# Design review: a nanobody against a Sphingobacteriaceae PAS domain-containing protein

## The starting interface

The starting design was a 125-residue nanobody (VHH) that met its target, a PAS domain-containing protein from Sphingobacteriaceae, mainly through CDR2 and CDR3. All structures and effects on binding described here came from a prediction model, and none was measured.

Target sequence: MNKLSLSEPPTRPRGGIRWKPIGDSGSLDVDPRLMILDIDYTAAKLLNCDQRSVRGYNVWDVLCASLPAYHHQVVNAAITNRERRVIRTRLSGTNVPVFLTVVPKSNGCMNIMVSRIS

Starting binder sequence: DVQLVESGGGLVQPGGSLRLSCAASGRTISNYIMGWFRQAPGKEREFVVAISSVRPIFDAVSLEGRFTISRDNAKNTVYLQINSLRPEDTAVYYCASNRDPDVYSEEYLKNLKYWGQGTLVTVSS

Co-folded model of the target and the binder:
């Protein structure tokens, strides 16, 4: 009964496996309410969004527009349930193959990376 | 139907390096994730590193990047380079694999389907 502040919720560490992408990747930082805190240039370019104007938007509203429907459920679940996942997918519209990496942080925030496969 | 055979284990001094090989047969590994695990005496098997068919690498954070995986699809073989060897790296090292999925989770990476019989690495002064 102690999730009323910015304090760390559980002491259990995140998973013990790190993903090491090869190639261009960008990232977004997401707050505990699932709102975008920041997005780097590469991620904004890959997701075809305005880097500055997406701050404060729900991250799923931005991602679902860029992801094929057959991966909507697994990505949305990873974000909402705070599950560490790496998803091999293709960006809608551009058909660029990417890895989407969801990394929950111990402070309640989340990092999401978008990495070109080729 | 994938058969995996590890080799290259042996006795090494602390601070040394060793390269393990895992030869696959029965199927080409071009669409397989390949990984290495280890089991020290009296301990549970632990994940070391894996490489997907499209090149991203997953490694155990606790191992501090001392373990490098590479694959050679033409030779149907995957390698593990172990650097800065420590006595606690003494273990049987296993190669493992499965067909590459769309979704990777820690649970998936720790529970691959096909396994070799292992090769012993002993680090002693």
């Amino acid at each position: 009964m102690n999730k009323l502040s910015l304090s760390e919720p559980p002491t259990r560490p995140r998973g013990g496996i790190r993903w090491k992408p090869i190639g261009d990747s960008g990232s977004l930082d997401v707050d505990p309410r699932l709102m975008i805190l920041d997005i780097d240039y590469t991620a904004a370019k890959l997701l075809n969004c305005d880097q500055r104007s997406v701050r404060g938007y729900n991250v799923w509203d931005v991602l679902c527009a860029s992801l094929p429907a057959y991966h909507h459920q697994v990505v949305n679940a990873a974000i909402t349930n705070r599950e560490r996942r790496v998803i091999r997918t293709r960006l809608s519209g551009t058909n660029v193959p990417v890895f989407l990496t969801v990394v929950p942080k111990s402070n309640g925030c989340m990092n999401i990376m978008v990495s070109r496969i080729s | 139907d994938v058969q995996l055979v590890e080799s290259g284990g042996g006795l090494v001094q602390p601070g040394g390096s060793l390269r393990l090989s895992c030869a696959a047969s029965g199927r080409t590994i071009s669409n397989y994730i390949m990984g290495w695990f280890r089991q020290a005496p009296g301990k549970e098997r632990e994940f070391v590193v894996a490489i997907s068919s499209v090149r991203p690498i997953f490694d155990a954070v606790s191992l501090e990047g001392r373990f490098t995986i590479s694959r050679d699809n033409a030779k149907n073989t995957v390698y593990l380079q172990i650097n800065s060897l420590r006595p606690e790296d003494t273990a049987v090292y296993y190669c493992a694999s499965n067909r590459d999925p769309d979704v990777y989770s820690e649970e998936y990476l720790k529970n691959l389907k096909y396994w070799g019989q292992g090769t012993l690495v002993t680090v002693s002064s």

Numbering runs sequentially along each chain, without an antibody scheme. Binder Ile57, Asp59 and Val61 made backbone hydrogen bonds with target Lys20, Arg18 and Gly16, respectively. In CDR3, Asp102 and Tyr104 paired likewise with target Arg88 and Val86. Binder Phe58 lay against target Ile17, Trp19 and Val86, bridging the two strands.

Each design was compared with the template, the best design up to that point. Substituted residues always belong to the binder, and the partners they touch to the target.

## CDR2 and the middle of CDR3

P56V + L109D altered two hydrophobic contacts: Pro56 had rested on target Trp19 and Phe99, and Leu109 on Ile17. The design was far inferior by the score, and the model could not place it reliably. A carboxylate beside Ile17 may have been costly, as may the altered CDR2 backbone, but the two effects could not be separated.

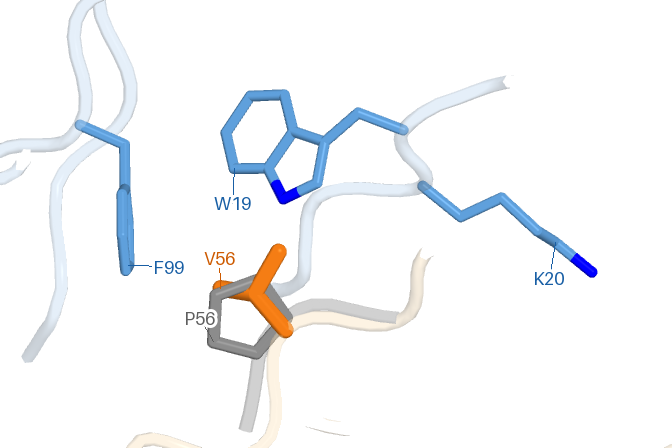
P56V near target Trp19, Lys20 and Phe99, with the variant laid onto the earlier pose; in the close-ups, old side chains are gray, new ones orange and target residues blue. Only one of the repeated predictions is pictured each time, with dashes for its possible hydrogen bonds; a bond that most other predictions lack is treated as absent in the text.

D59L + Y104S replaced an aspartate that formed salt bridges with target Arg18 and Lys20, and a tyrosine that covered Val86 and Phe99. The pair was predicted to be strongly deleterious. No dependable binding mode emerged, plausibly because charge pairing on one strand and aromatic packing on the other were removed together.

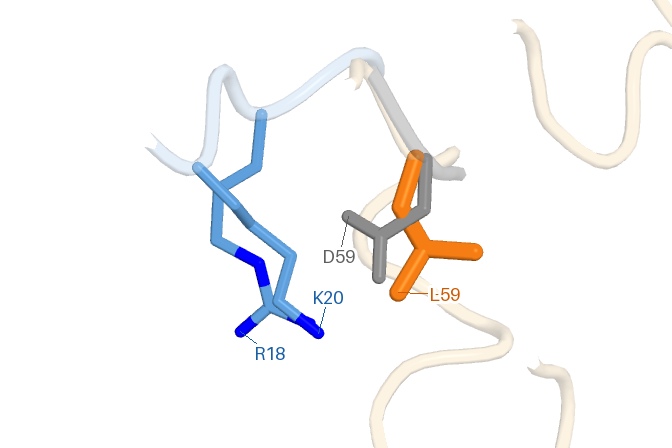
D59L with target Arg18 and Lys20, the variant laid onto the earlier pose.

In S53G + Y104F, the serine had only grazed target Arg88, while the tyrosine was again the one on Val86 and Phe99. This design was inferior by the score, and its placement was uncertain. Phenylalanine lacks only the hydroxyl, so either that group mattered or the glycine loosened CDR2; the contacts did not say which.

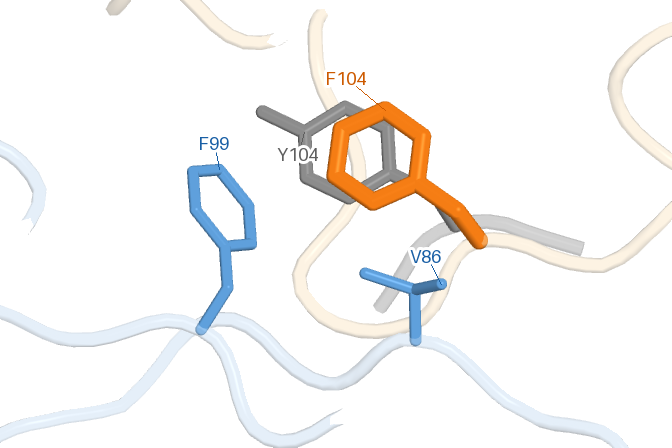
Y104F with target Val86 and Phe99.

Y104V changed the same tyrosine alone. It was predicted to be deleterious, again without a trustworthy pose. Valine is hydrophobic but short, and probably could not span target Val86 and Phe99 as the ring had. The starting design remained the template.

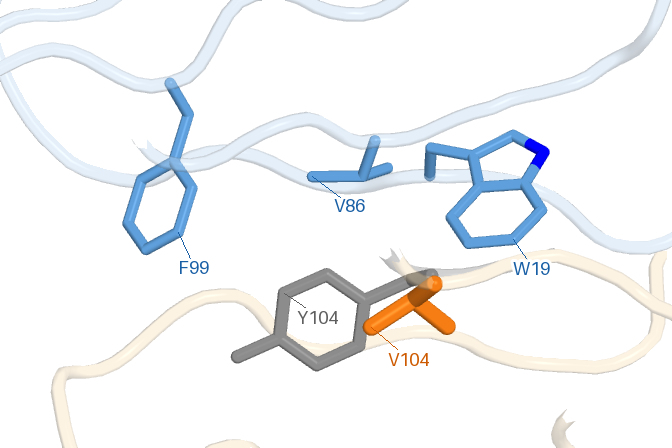
Y104V with target Trp19, Val86 and Phe99.

## Around the target's Gly15–Ile22 segment

E106D shortened a CDR3 glutamate that had leaned on target Gly15 and Ile17. The design was superior by the score and became the template. Asp106 still touched Ile17, and now made a hydrogen bond to Trp19 and a salt bridge with Arg84. The shorter chain apparently positioned the same charge better, outweighing the loss of contacts from binder Pro56 to Trp19 and from binder Tyr104 to Phe99.

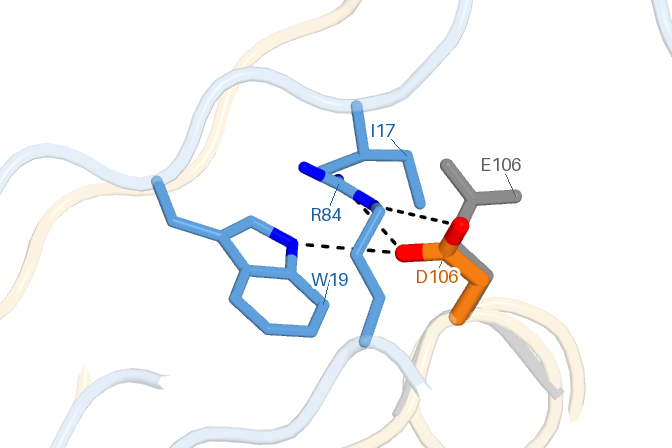
E106D with target Ile17, Trp19 and Arg84, the old binder laid onto the new pose.

S52T + D59P changed a serine at the fringe of target Phe99 and the aspartate that held Arg18 through both backbone and side chain. The combination was predicted to be deleterious. Thr52 reached Trp19, but Pro59 hardly met Arg18, the binder shifted, and its Ile57 lost the backbone bond to Lys20. Proline has neither a charge nor an amide hydrogen, which probably disrupted the strand pairing.

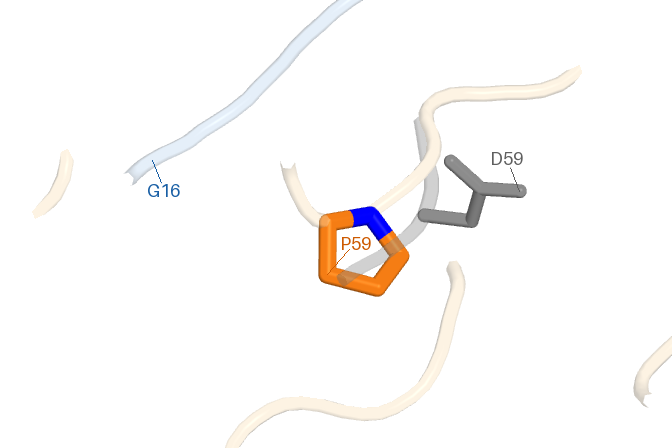
D59P with target Gly16, the old binder laid onto the new pose.

V54S + K110R involved a valine lying against target Arg88, Phe99 and Ile117, and a lysine against Ile17. Predicted to be beneficial, both substitutions were carried forward. Ser54 kept Phe99 and Ile117 but released Arg88, which gained a hydrogen bond from the backbone of binder Pro101 and a salt bridge with binder Asp102. Arg110 stayed on Ile17 and added a hydrogen bond to the Gly15 backbone. Room for Arg88 and the reach of the guanidinium could each have helped.

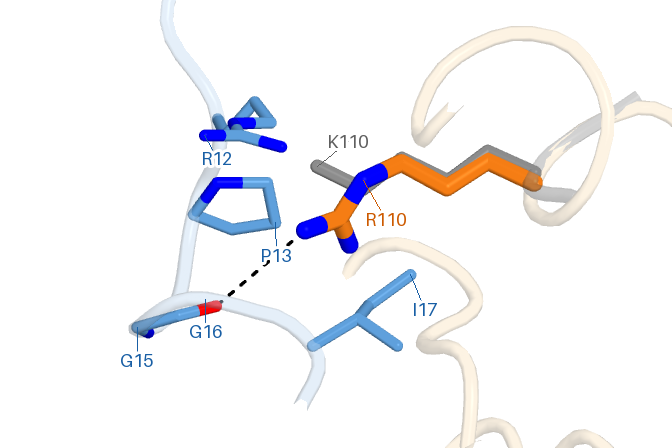
K110R with target Arg12, Pro13, Gly15, Gly16 and Ile17.

D59S + R110K reverted that arginine and replaced the aspartate paired with target Arg18 and Lys20. By the score, the result was inferior. Ser59 preserved the backbone bond to Arg18 but neither salt bridge, and Lys110 found no stable partner. Either loss could account for the decline.

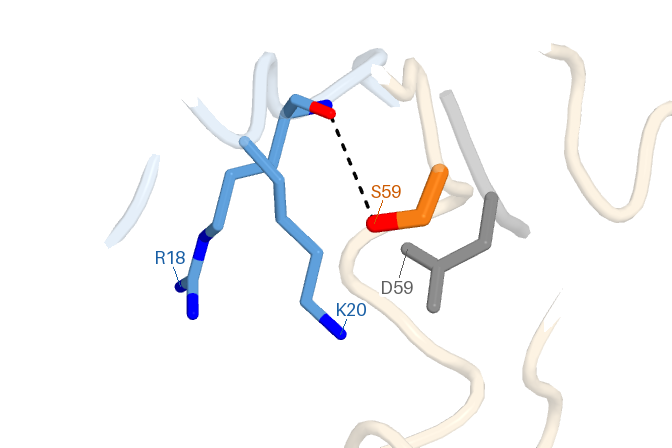
D59S with target Arg18 and Lys20.

R55G + P56G removed two CDR2 side chains: the arginine had only skimmed target Ile22, and the proline had rested on Phe99. This design was far superior by the score and took over as the template. The glycines made only slight contact, both with Ile22 and Gly56 also with Phe99, while binder Asp102 exchanged its salt bridge to Arg88 for packing. These contacts did not explain so large a gain. Glycines may have let the loop turn with less strain, and dropping a positive charge may have suited this basic surface.

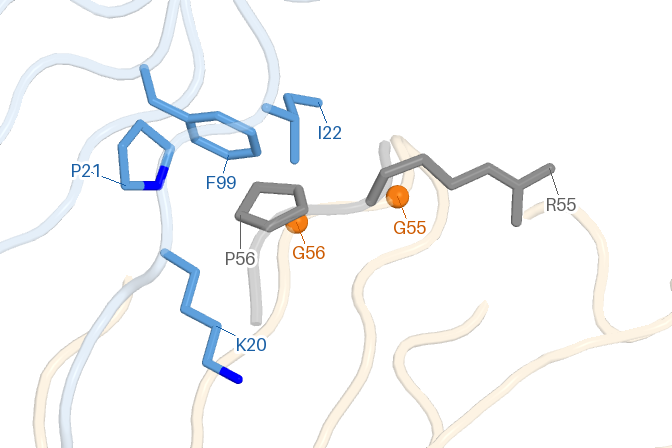
R55G + P56G with target Lys20, Pro21, Ile22 and Phe99.

## The target's Val86–Arg88 strand and its neighbours

S54L + Y104E changed two residues bordering target Phe99; in this template the serine also touched Ile117, and the tyrosine Val86. The prediction was strongly deleterious. Leu54 contacted Arg88 and Ile117, and Glu104 retained only the backbone bond to Val86, so both left Phe99. New polar contacts, from binder Asp100 to Arg88 and binder Asp106 to Trp19, did not compensate. A carboxylate was probably a poor cover for this nonpolar patch.

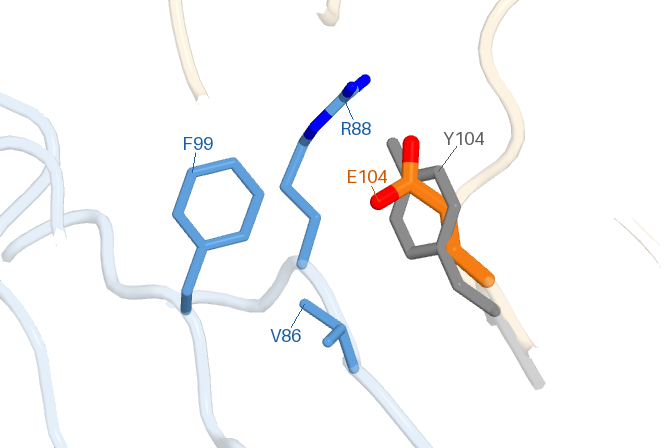
Y104E with target Val86, Arg88 and Phe99.

D102Y + E107W put aromatic rings in place of an aspartate, which had hydrogen-bonded to target His71 and lain against His71 and Arg88, and a glutamate with no lasting partner. The design scored as inferior. Tyr102 kept the packing and the backbone bond to Arg88 but lost the His71 hydrogen bond, while Trp107 engaged nothing consistently. Giving up two negative charges near a basic target may also have hurt.

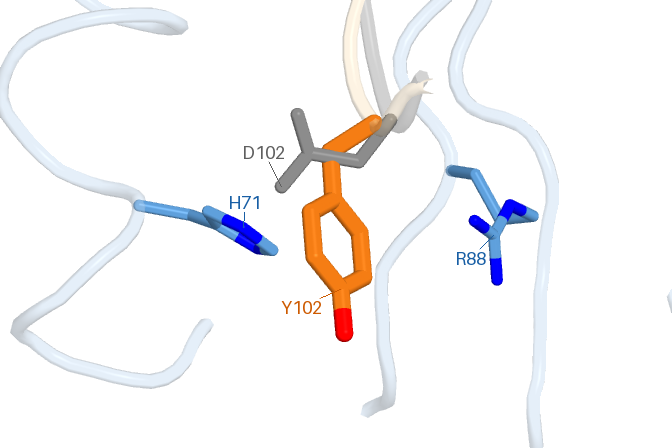
D102Y with target His71 and Arg88.

D102S + Y104V shrank both CDR3 residues that paired with the target strand, the first from its place on His71 and Arg88, the second from Val86 and Phe99. It was far inferior by the score. Both backbone bonds survived, and Ser102 still hydrogen-bonded to His71, but the packing at both positions disappeared. Strand pairing evidently needed side-chain support.

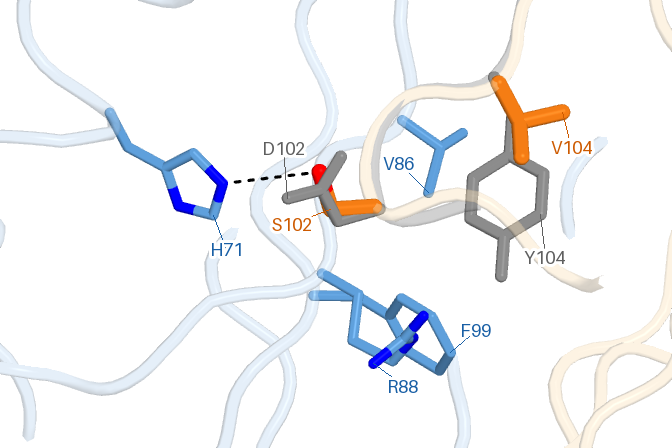
D102S + Y104V with target His71, Val86, Arg88 and Phe99.

## The flanks of the two strands

I57W + R110S changed the isoleucine lying along target Lys20 and the arginine that bonded to Gly15 and touched Ile17 and the like-charged Arg14. The pair was predicted to be deleterious. Trp57 reproduced the isoleucine's contacts, whereas Ser110 merely brushed Thr11, Arg12, Pro13 and Ile17. The binder moved, bringing its Phe47 onto target Pro13. Arginine's contacts may have been worth its repulsion from Arg14, although the tryptophan could have contributed to the loss.

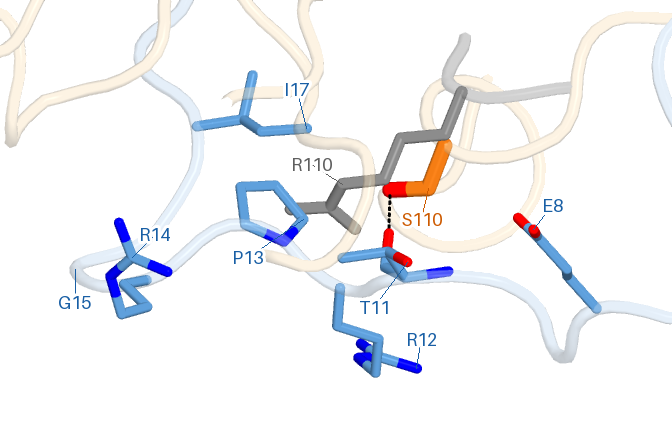
R110S with target Glu8, Thr11, Arg12, Pro13, Arg14, Gly15 and Ile17.

G56D + D100S affected two residues with only marginal contacts, the glycine near target Ile22 and Phe99 and the aspartate near Arg88. The design proved far inferior by the score. Asp56 pressed against Pro21 and Phe99, and Ser100 had no regular partner. Binder Ser54 lost Ile117, and Arg88 lost its hydrogen bond to binder Pro101 and its packing with binder Asp102. A charge forced against nonpolar residues could have distorted CDR2, or Asp100 may have helped organize CDR3.

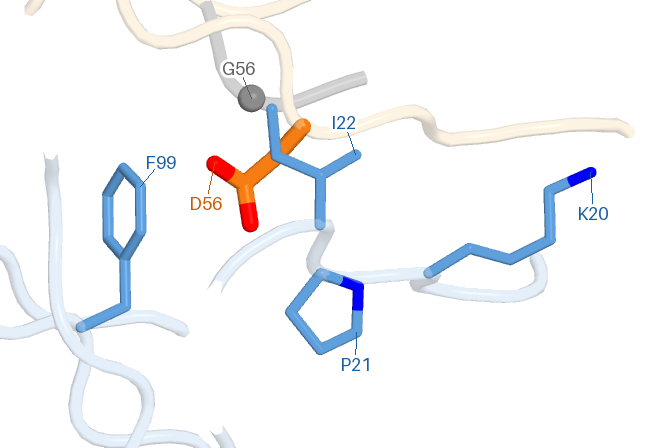
G56D with target Lys20, Pro21, Ile22 and Phe99.

## The strand pairings and the helix contact

S54A + D59G trimmed the serine on target Phe99 and Ile117 and the aspartate bridging Arg18 and Lys20. This was predicted to be highly deleterious. Ala54 only grazed Arg88 and Ile117, and the strand pairing slipped by two residues: Gly59 bonded to Lys20, binder Ile57 moved to Ile22, and binder Val61 lost Gly16. The aspartate's salt bridges may have helped set the register.

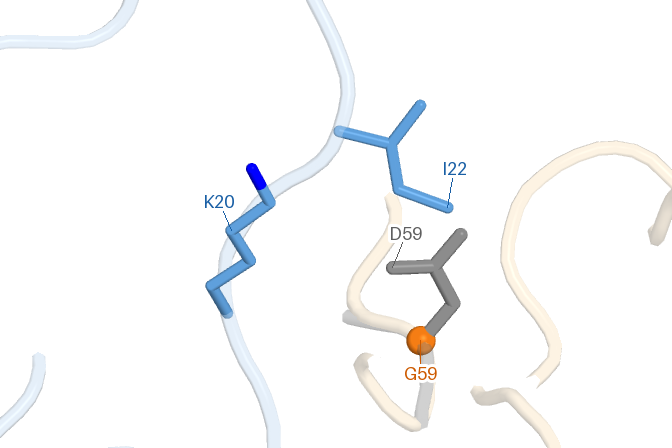
D59G with target Lys20 and Ile22, the old binder laid onto the new pose.

D59H changed only that aspartate, the partner of target Arg18 and Lys20. The design was inferior by the score. His59 kept the backbone bond to Arg18 but formed no salt bridge, and binder Ile57 stopped packing on Lys20, although binder Val61 gained Ile17. As a single substitution, it gave the clearest indication that the carboxylate mattered.

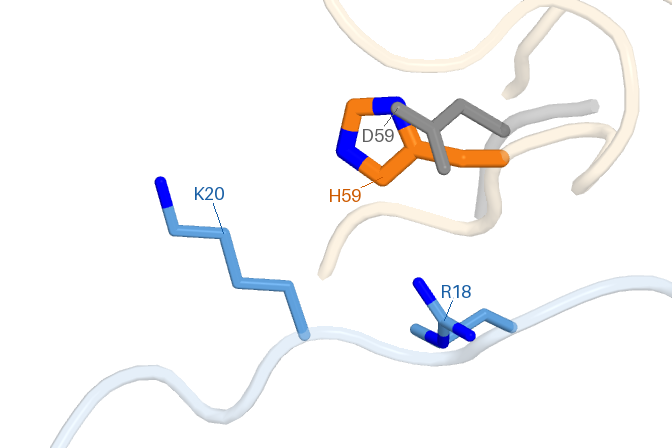
D59H with target Arg18 and Lys20.

I57Y + V103F enlarged the isoleucine on target Lys20 and a valine set against Ile87 and helical Val74. A large deleterious effect was predicted. Both rings kept the same partners. Arg88 gained polar contacts with binder Ser53, Asp100 and Asp102 but lost its packing with Asp102, and binder Arg110 no longer lay against Arg14. The contacts offered no clear explanation, though crowding between helix and strand was possible.

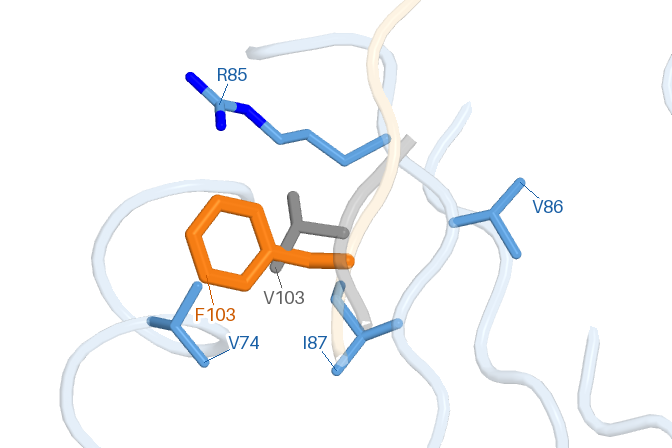
V103F with target Val74, Arg85, Val86 and Ile87.

D102R + Y104R placed arginines where the aspartate had met target His71 and Arg88 and the tyrosine had covered Val86 and Phe99. The design was far inferior by the score, and no reliable complex was obtained. Repulsion from the arginine-rich strand probably compounded the loss of the aromatic ring.

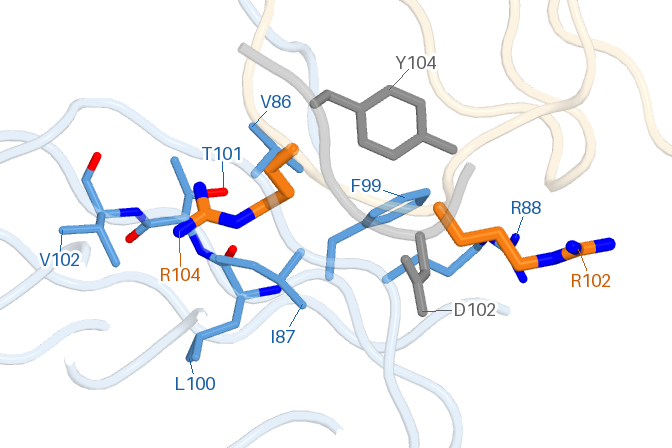
D102R + Y104R with target Val86, Ile87, Arg88, Phe99, Leu100, Thr101 and Val102, the variant laid onto the earlier pose.

## The resulting complex

The best design carried V54S + R55G + P56G + E106D + K110R. It was far superior to the start by the score, and its interface was modelled with confidence. Binder Asp106 retained its salt bridge to target Arg84, though not the Trp19 hydrogen bond, and framework Glu44 paired with target Arg12.

Final binder sequence: DVQLVESGGGLVQPGGSLRLSCAASGRTISNYIMGWFRQAPGKEREFVVAISSSGGIFDAVSLEGRFTISRDNAKNTVYLQINSLRPEDTAVYYCASNRDPDVYSDEYLRNLKYWGQGTLVTVSS

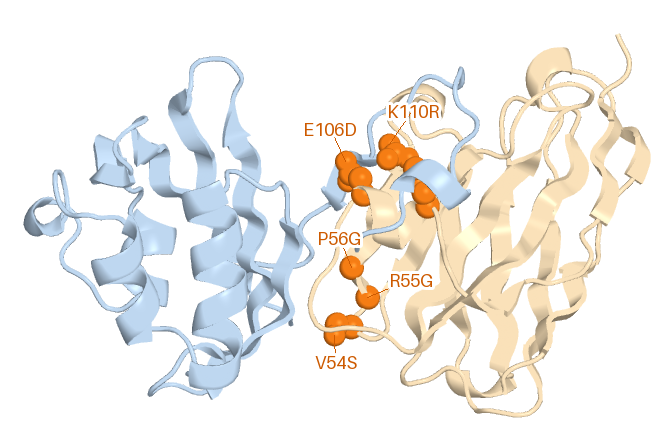
The whole final complex, with the target pale blue, the binder pale orange and the side chains that differ from the start as orange spheres.

## What the target asks of a binder

The predictions favored backbone pairing along two target segments, Gly16–Lys20 and Val86–Arg88, supported by suitable side chains. On the binder, the best-supported choices were Asp59 facing Arg18 and Lys20, Tyr104 covering Val86 and Phe99, and the short acid Asp106 near Arg84.

Evidence from paired substitutions also favored small residues at binder positions 54–56, Asp102 against His71 and Arg88, Arg110 by Gly15, and aliphatic residues at 57, 103 and 109. Binder Phe58, on target Trp19 and Val86, and Phe47, on Ile17, supplied aromatic packing but were never varied.

The predictions argued against replacing Asp59 or Tyr104, and more tentatively against charges on the nonpolar patch around target Phe99, added arginines facing the Val86–Arg88 strand, and bulky rings at binder positions 57, 102 and 103.